# Reading a nanobody's interface with YunG, edit by edit

The target is YunG, a protein from Bacillales, and the sequence used here may be a single domain of it: MDHVQRKQIYEALIKSWSIETSSKWIIENPAKGQCGVTALVVQDIYGGELKKTKVRAAWHFYNFIEGQRIDFTEAQFNGKLNYMDMESNREEAFADTNERQYSILKKKITKEFKLSFDS

The binder is a nanobody that starts from this sequence: EVQLVESGGRLVRTGGSLRLSCAASGSLSSDSVMGWFRQAPGKEREVVALIAPGGRLMWHADFVKGRFTISRDNAKNTVYLQMNSLKPEDTAVYYCAARDLSTGRTYWGQGTQVTVSS

In silico complex, binder last:
């Protein structure tokens, strides 16, 4: 995934994240609590693998796409993460979210894709 | 240079089925959102269905939900539209489209005519 693709998807994610996609969302930190739901939707878009690392006492979920680590929710944290790149799966990532939040994020991202065709 | 070539449009009876295909040629990135649009005479072009690069995230317009299914074969750079339970209102020129996420460029095919008779 190149720099332009990452920026375009991140901008779509920023517009899509809300209290409806995570109960922890705040305007000052829109990625807060979004890692599980975002990793699932990013995998739906691009395929690839789900990975996890430990941040304090909780799991943090993200993606590996074409051998590259892709973590759109890294900005929720202060400082750099110590990435363990442990293997994960959809069931573990779903434990960090729910079907309603996941469906809402999918719908919002798809709306951004529809709008991109309008010129 | 990217070209999108649709095929499969023809005359069918109400209640019939049809499968459209769209082959992408040239340098289209595998990281493209692909889709089907349609335009009936005297109407604006409208989105029918979209599919993300991975083939797992799909969207279908409400007016075709349960009747049409989009799919893609990334090995062949081809997107499909399976059209079931066809109605006269589905009569239109169907266009394949791709949004290349690497370049931000949008490509359109020339269209294929679908005609549904009573």

The site is mostly helical. One stretch of YunG presents D44, I45 and Y46, mainly to the nanobody's CDR2 loop. Another runs from K106 to F117 and meets residues from all three CDR loops, as well as the framework. Near the target's N terminus, Q5, R6, Q8 and I9 form a largely polar edge beside CDR1 and CDR3.

The structures and the effects of the edits all come from computational prediction, and none is measured. Each variant makes one edit to the reference, meaning the best design so far. Residues are numbered sequentially along each chain, without an antibody numbering scheme.

## The I45 and F117 patches

The predicted affinity conferred by P53Y trails that of the starting reference by a wide margin. Proline at this CDR2 position rests against the target's I45 and Y46. With tyrosine there, the nanobody cannot be placed on YunG with confidence. The larger ring may not fit, or the loop may depend on proline's rigidity.

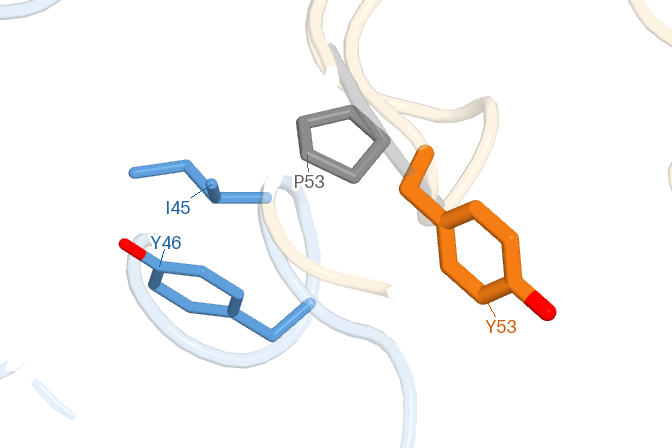
P53Y beside target residues I45 and Y46, with the old side chain in gray, the new one in orange and the target's residues in blue. These views use one predicted model apiece and draw its polar contacts as dashes; the description keeps to bonds found in a majority of the models.

T106N is expected to improve binding, and this variant becomes the reference. In CDR3, threonine lies against the target's F117. Asparagine keeps that contact and adds a hydrogen bond to the backbone of target S116, probably because its amide reaches farther than threonine's hydroxyl. Elsewhere, the binder's L57 gains contact with target T110.

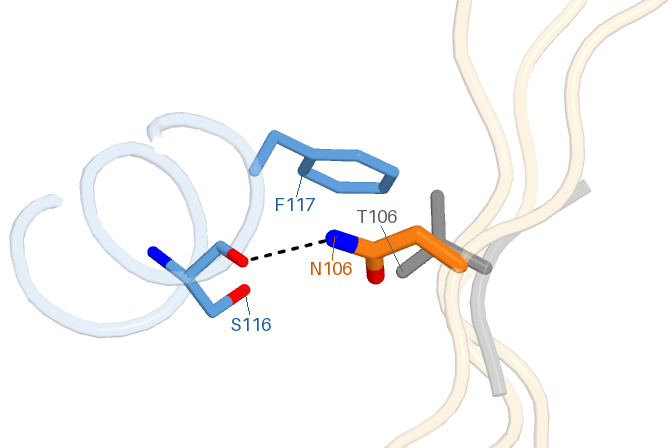
T106N beside target residues S116 and F117.

For the W59P variant, the predicted strength of binding shrinks sharply. This CDR2 tryptophan spans the target's T110 and K114, a helical turn apart, and the proline variant yields no reliable arrangement of the complex. Proline removes a broad aromatic surface and also constrains the backbone, so either change could be responsible.

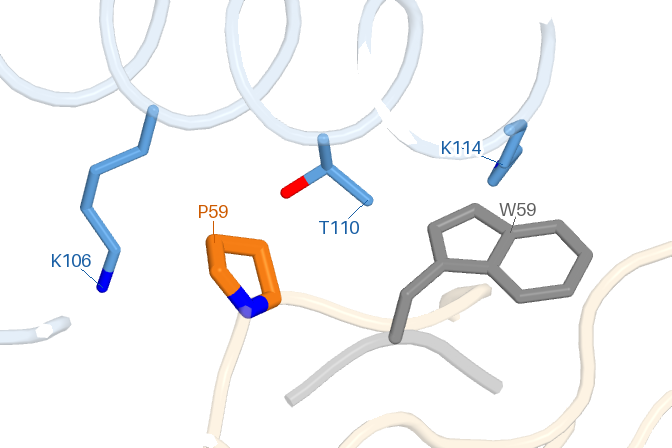
W59P with target residues K106, T110 and K114.

With R99Q, modelled binding suffers badly. The CDR3 arginine lies against the target's S116 and F117, hydrogen bonding to both the backbone and the side chain of S116. Glutamine keeps the packing and the backbone bond but loses the bond to the side chain, and binder L57 slips away from target T110. Arginine's reach, and perhaps its charge, appears to matter.

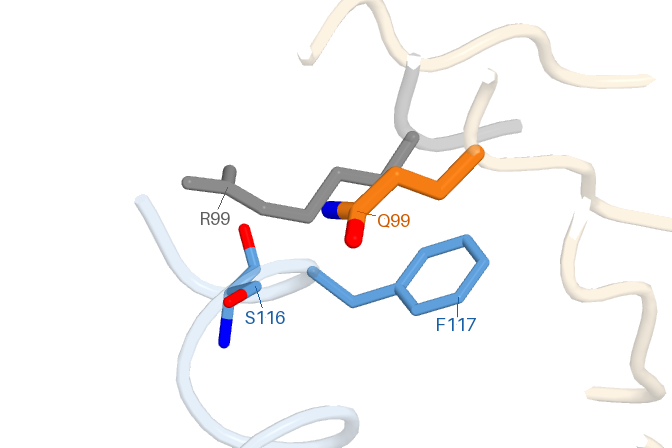
R99Q next to target residues S116 and F117.

## Around D44, Q8 and F113

The affinity computed for L57S falls far below that of the reference. Leucine in CDR2 bridges the target's D44, K106 and T110, while its backbone hydrogen bonds to that of D44. The serine variant has no dependable placement. Serine could make the same backbone bond in principle, which suggests that the missing nonpolar bulk is the problem.

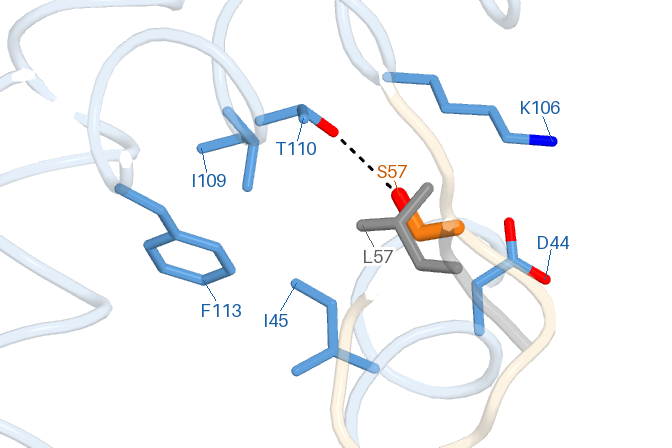
L57S among target residues D44, I45, K106, I109, T110 and F113.

G104H is expected to weaken binding. Glycine in CDR3 only grazes the target's Q8, whereas histidine contacts both V4 and Q8 and hydrogen bonds to the latter. These added contacts do not explain the decline. One possibility is that the loop benefits more from glycine's backbone freedom.

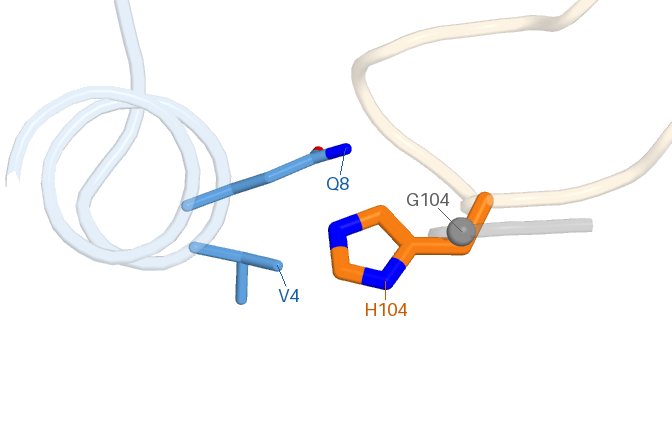
G104H beside target residues V4 and Q8.

For the V33M variant, the modelled strength of binding drops steeply. Both side chains reach from CDR1 to the target's F113 and F117, but the surroundings change. The binder's D31, P53 and L57 lose their contacts with target Y46, I45 and T110, respectively, although binder N106 gains a hydrogen bond to the F117 backbone. The longer methionine may be nudging the rest of the interface out of position.

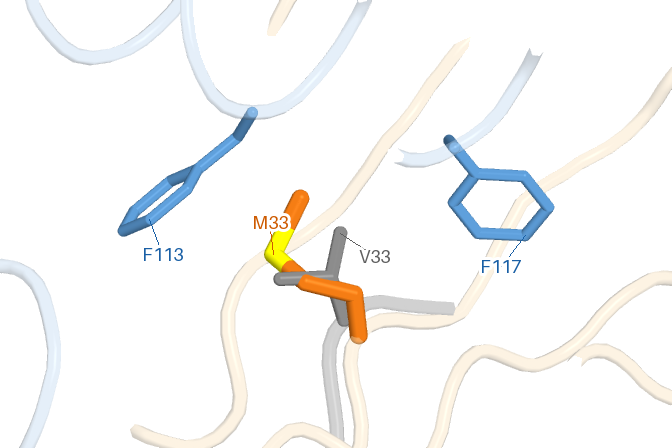
V33M against target residues F113 and F117.

## Beside the rings of Y46 and F117

When the edit is P53A, predicted binding suffers greatly. Alanine only brushes the target's I45, where proline meets both I45 and Y46, and the contact between binder L57 and target T110 also disappears. Since a smaller and a larger replacement both fare poorly, the position seems to call for proline's particular shape or stiffness.

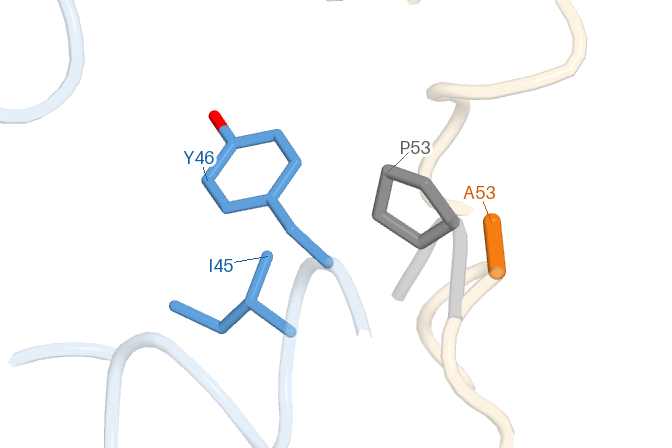
P53A beside target residues I45 and Y46.

The predicted affinity conferred by A97G roughly equals that of the reference, which keeps its alanine. At the base of CDR3, the alanine methyl group touches the target's F117, and glycine leaves only a glancing contact. That small piece of packing apparently contributes little.

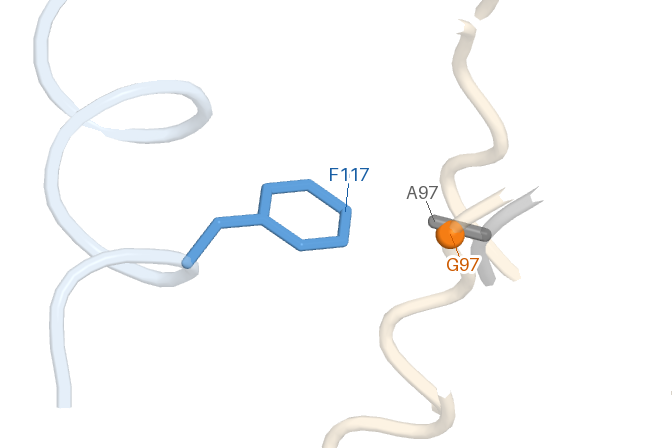
A97G next to target residue F117.

D31N is expected to weaken binding. The CDR1 aspartate sits against the target's Q5 and Y46 and hydrogen bonds to Q5. Asparagine is nearly the same size and still touches both, but the hydrogen bond is gone. A charged carboxylate seems to suit this polar edge better than a neutral amide, even with the target's acidic E66 nearby.

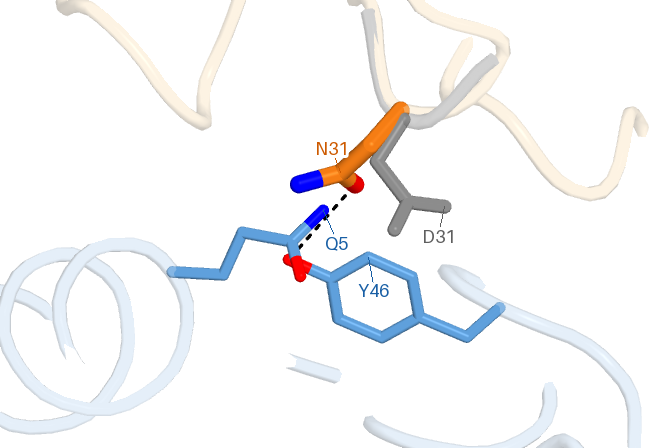
D31N with target residues Q5 and Y46.

## Along the helix from K106 to F117

For the L57Y variant, the computed strength of binding shrinks drastically. Leucine fits among the target's D44, K106 and T110, while tyrosine leaves the complex too uncertain for contacts to be read. Taken with L57S, this points to a space suited to a medium-sized aliphatic side chain, which serine underfills and a rigid aromatic ring may crowd.

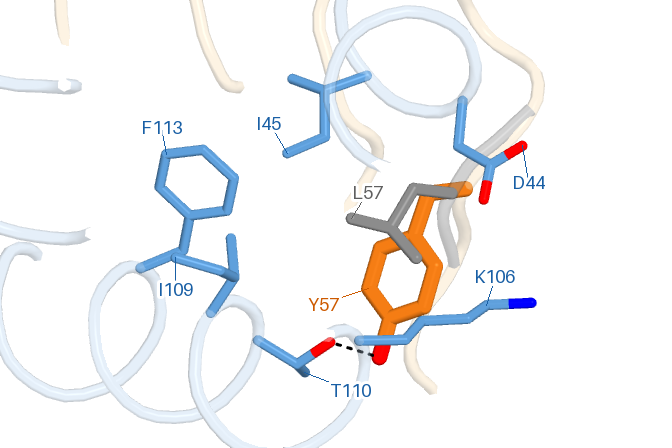
L57Y among target residues D44, I45, K106, I109, T110 and F113.

In the case of A97F, predicted binding suffers heavily. Alanine already reaches the target's F117, and with phenylalanine no trustworthy binding geometry emerges. Pairing two aromatic rings can be favorable, but only if there is room. Because glycine is tolerated here, the likely requirement is simply that the residue stay small.

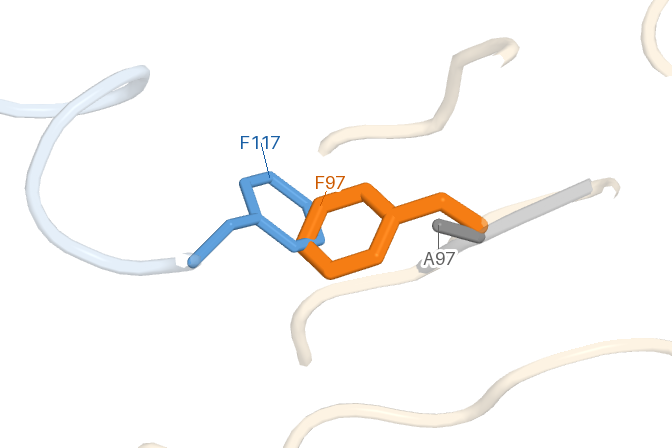
A97F near target residue F117, with the variant laid onto the reference's pose.

## CDR3 and the N-terminal edge

The predicted affinity conferred by S102N exceeds that of the reference, so the edit is carried forward alongside T106N. Serine in CDR3 touches the target's Q5, yet asparagine makes no consistent contact with YunG. The gains appear elsewhere: binder D31 gives up its packing and hydrogen bond with target Q5 for a salt bridge with R6, and binder L101 picks up target I9. The benefit is plausibly indirect, coming from a shift in how the loops meet this helix.

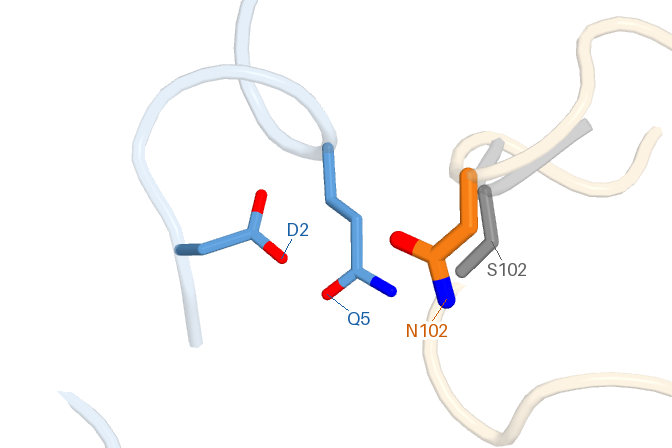
S102N with target residues D2 and Q5.

D100H is expected to weaken binding severely. This CDR3 aspartate scarcely reaches the target's Q8, and histidine has no lasting target contact. Even so, binder D31 loses its salt bridge with target R6, and both D31 and P53 part from target Y46. The aspartate may help to hold the neighboring loops in place, a role that its own target contacts would not reveal.

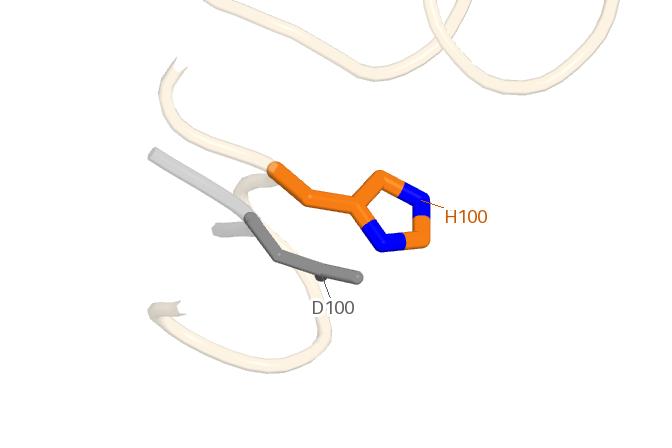
D100H, with no target residue close enough to be drawn.

## CDR2 between I45 and F113

For the L50K variant, the predicted strength of binding falls a long way. Leucine at the start of CDR2 nestles against the target's F113, K114 and F117, and the lysine variant cannot be positioned reliably. It would put a positive charge against aromatic rings and beside another lysine, probably a costly exchange for a hydrophobic side chain.

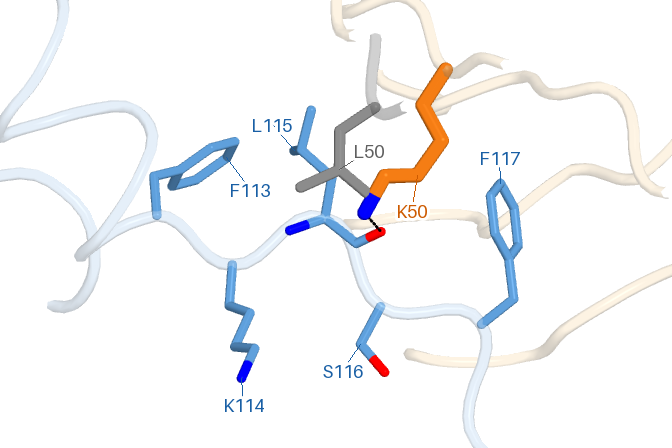
L50K beside the target segment from F113 to F117.

With G54A, modelled binding improves, and the edit joins T106N and S102N in the reference. Glycine's backbone hydrogen bonds to the backbone of the target's I45. Alanine preserves that bond and adds contact with target Y46. Its methyl group seems to fill a small gap beside the ring without disturbing CDR2.

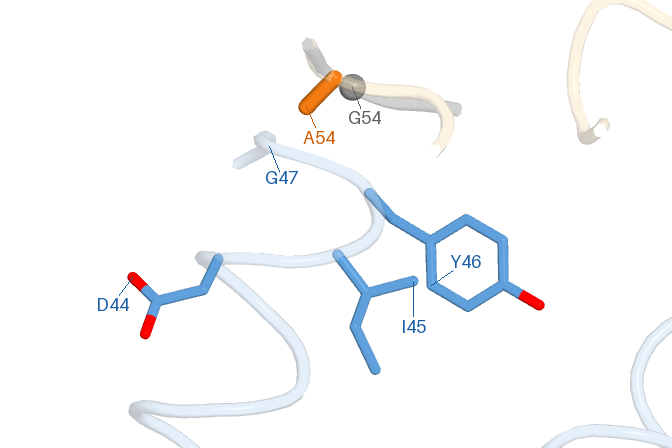
G54A with target residues D44, I45, Y46 and G47.

The affinity predicted for A52Y lags far behind that of the reference. Alanine in CDR2 sits directly against the target's I45, and the tyrosine variant gives no convincing model of the complex. Where a methyl group already meets the target, a whole phenol ring probably has nowhere to go.

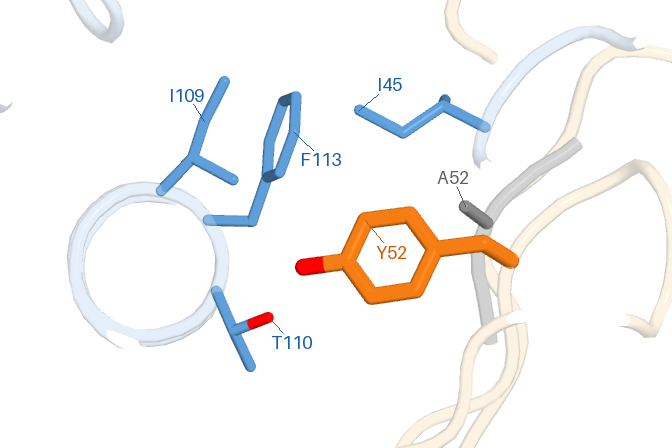
A52Y among target residues I45, I109, T110 and F113.

A52Q is expected to weaken binding greatly. Glutamine keeps alanine's contact with the target's I45 and extends to F113. However, the binder's L50, L57 and L101 lose their contacts with target F113, T110 and I9, respectively. As with tyrosine, excess bulk is the likely cause, and placing an amide in nonpolar surroundings may add to the cost.

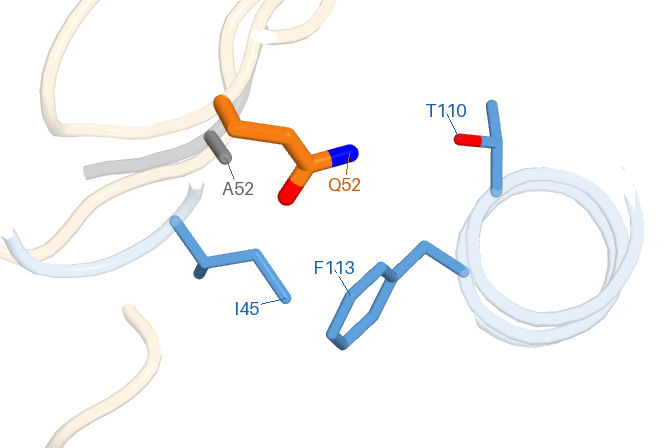
A52Q beside target residues I45, T110 and F113.

## The whole interface

The best design overall carries G54A, S102N and T106N, and it is predicted to bind far better than the start, with a confidently modelled interface. Its sequence is: EVQLVESGGRLVRTGGSLRLSCAASGSLSSDSVMGWFRQAPGKEREVVALIAPAGRLMWHADFVKGRFTISRDNAKNTVYLQMNSLKPEDTAVYYCAARDLNTGRNYWGQGTQVTVSS

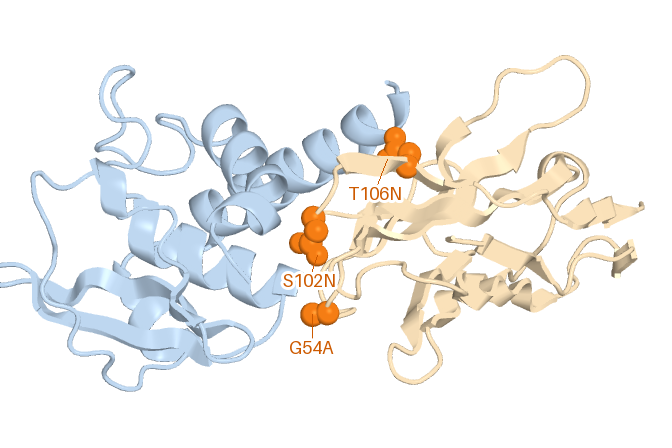
The final complex, with YunG in pale blue, the nanobody in pale orange and the side chains changed by G54A, S102N and T106N as orange spheres.

The predictions favor a closely fitted nonpolar core. On the binder, that means leucine at 50 against the target's F113 and F117, leucine at 57 between target D44 and T110, and tryptophan at 59 across target T110 and K114. The target's I45 and Y46 are best served by compact binder residues: alanine at 52, proline at 53 and alanine at 54. Valine is preferred to methionine at 33, and position 97 accepts alanine or glycine.

Around that core, the predictions favor polar groups with the right reach. The binder's R99 and N106 hydrogen bond to the backbone of target S116, and its acidic D31 pairs with target R6. In CDR3, D100, N102 and G104 are preferred to the alternatives tried despite having little or no target contact, possibly because they shape the loop.

The changes to avoid, by these predictions, are extra bulk at binder positions 33, 52 and 97, a positive charge at 50, proline at 59, a small polar or large aromatic residue at 57, and the loss of P53 or R99. An added contact is most promising when it leaves the neighboring contacts and the loop's shape intact.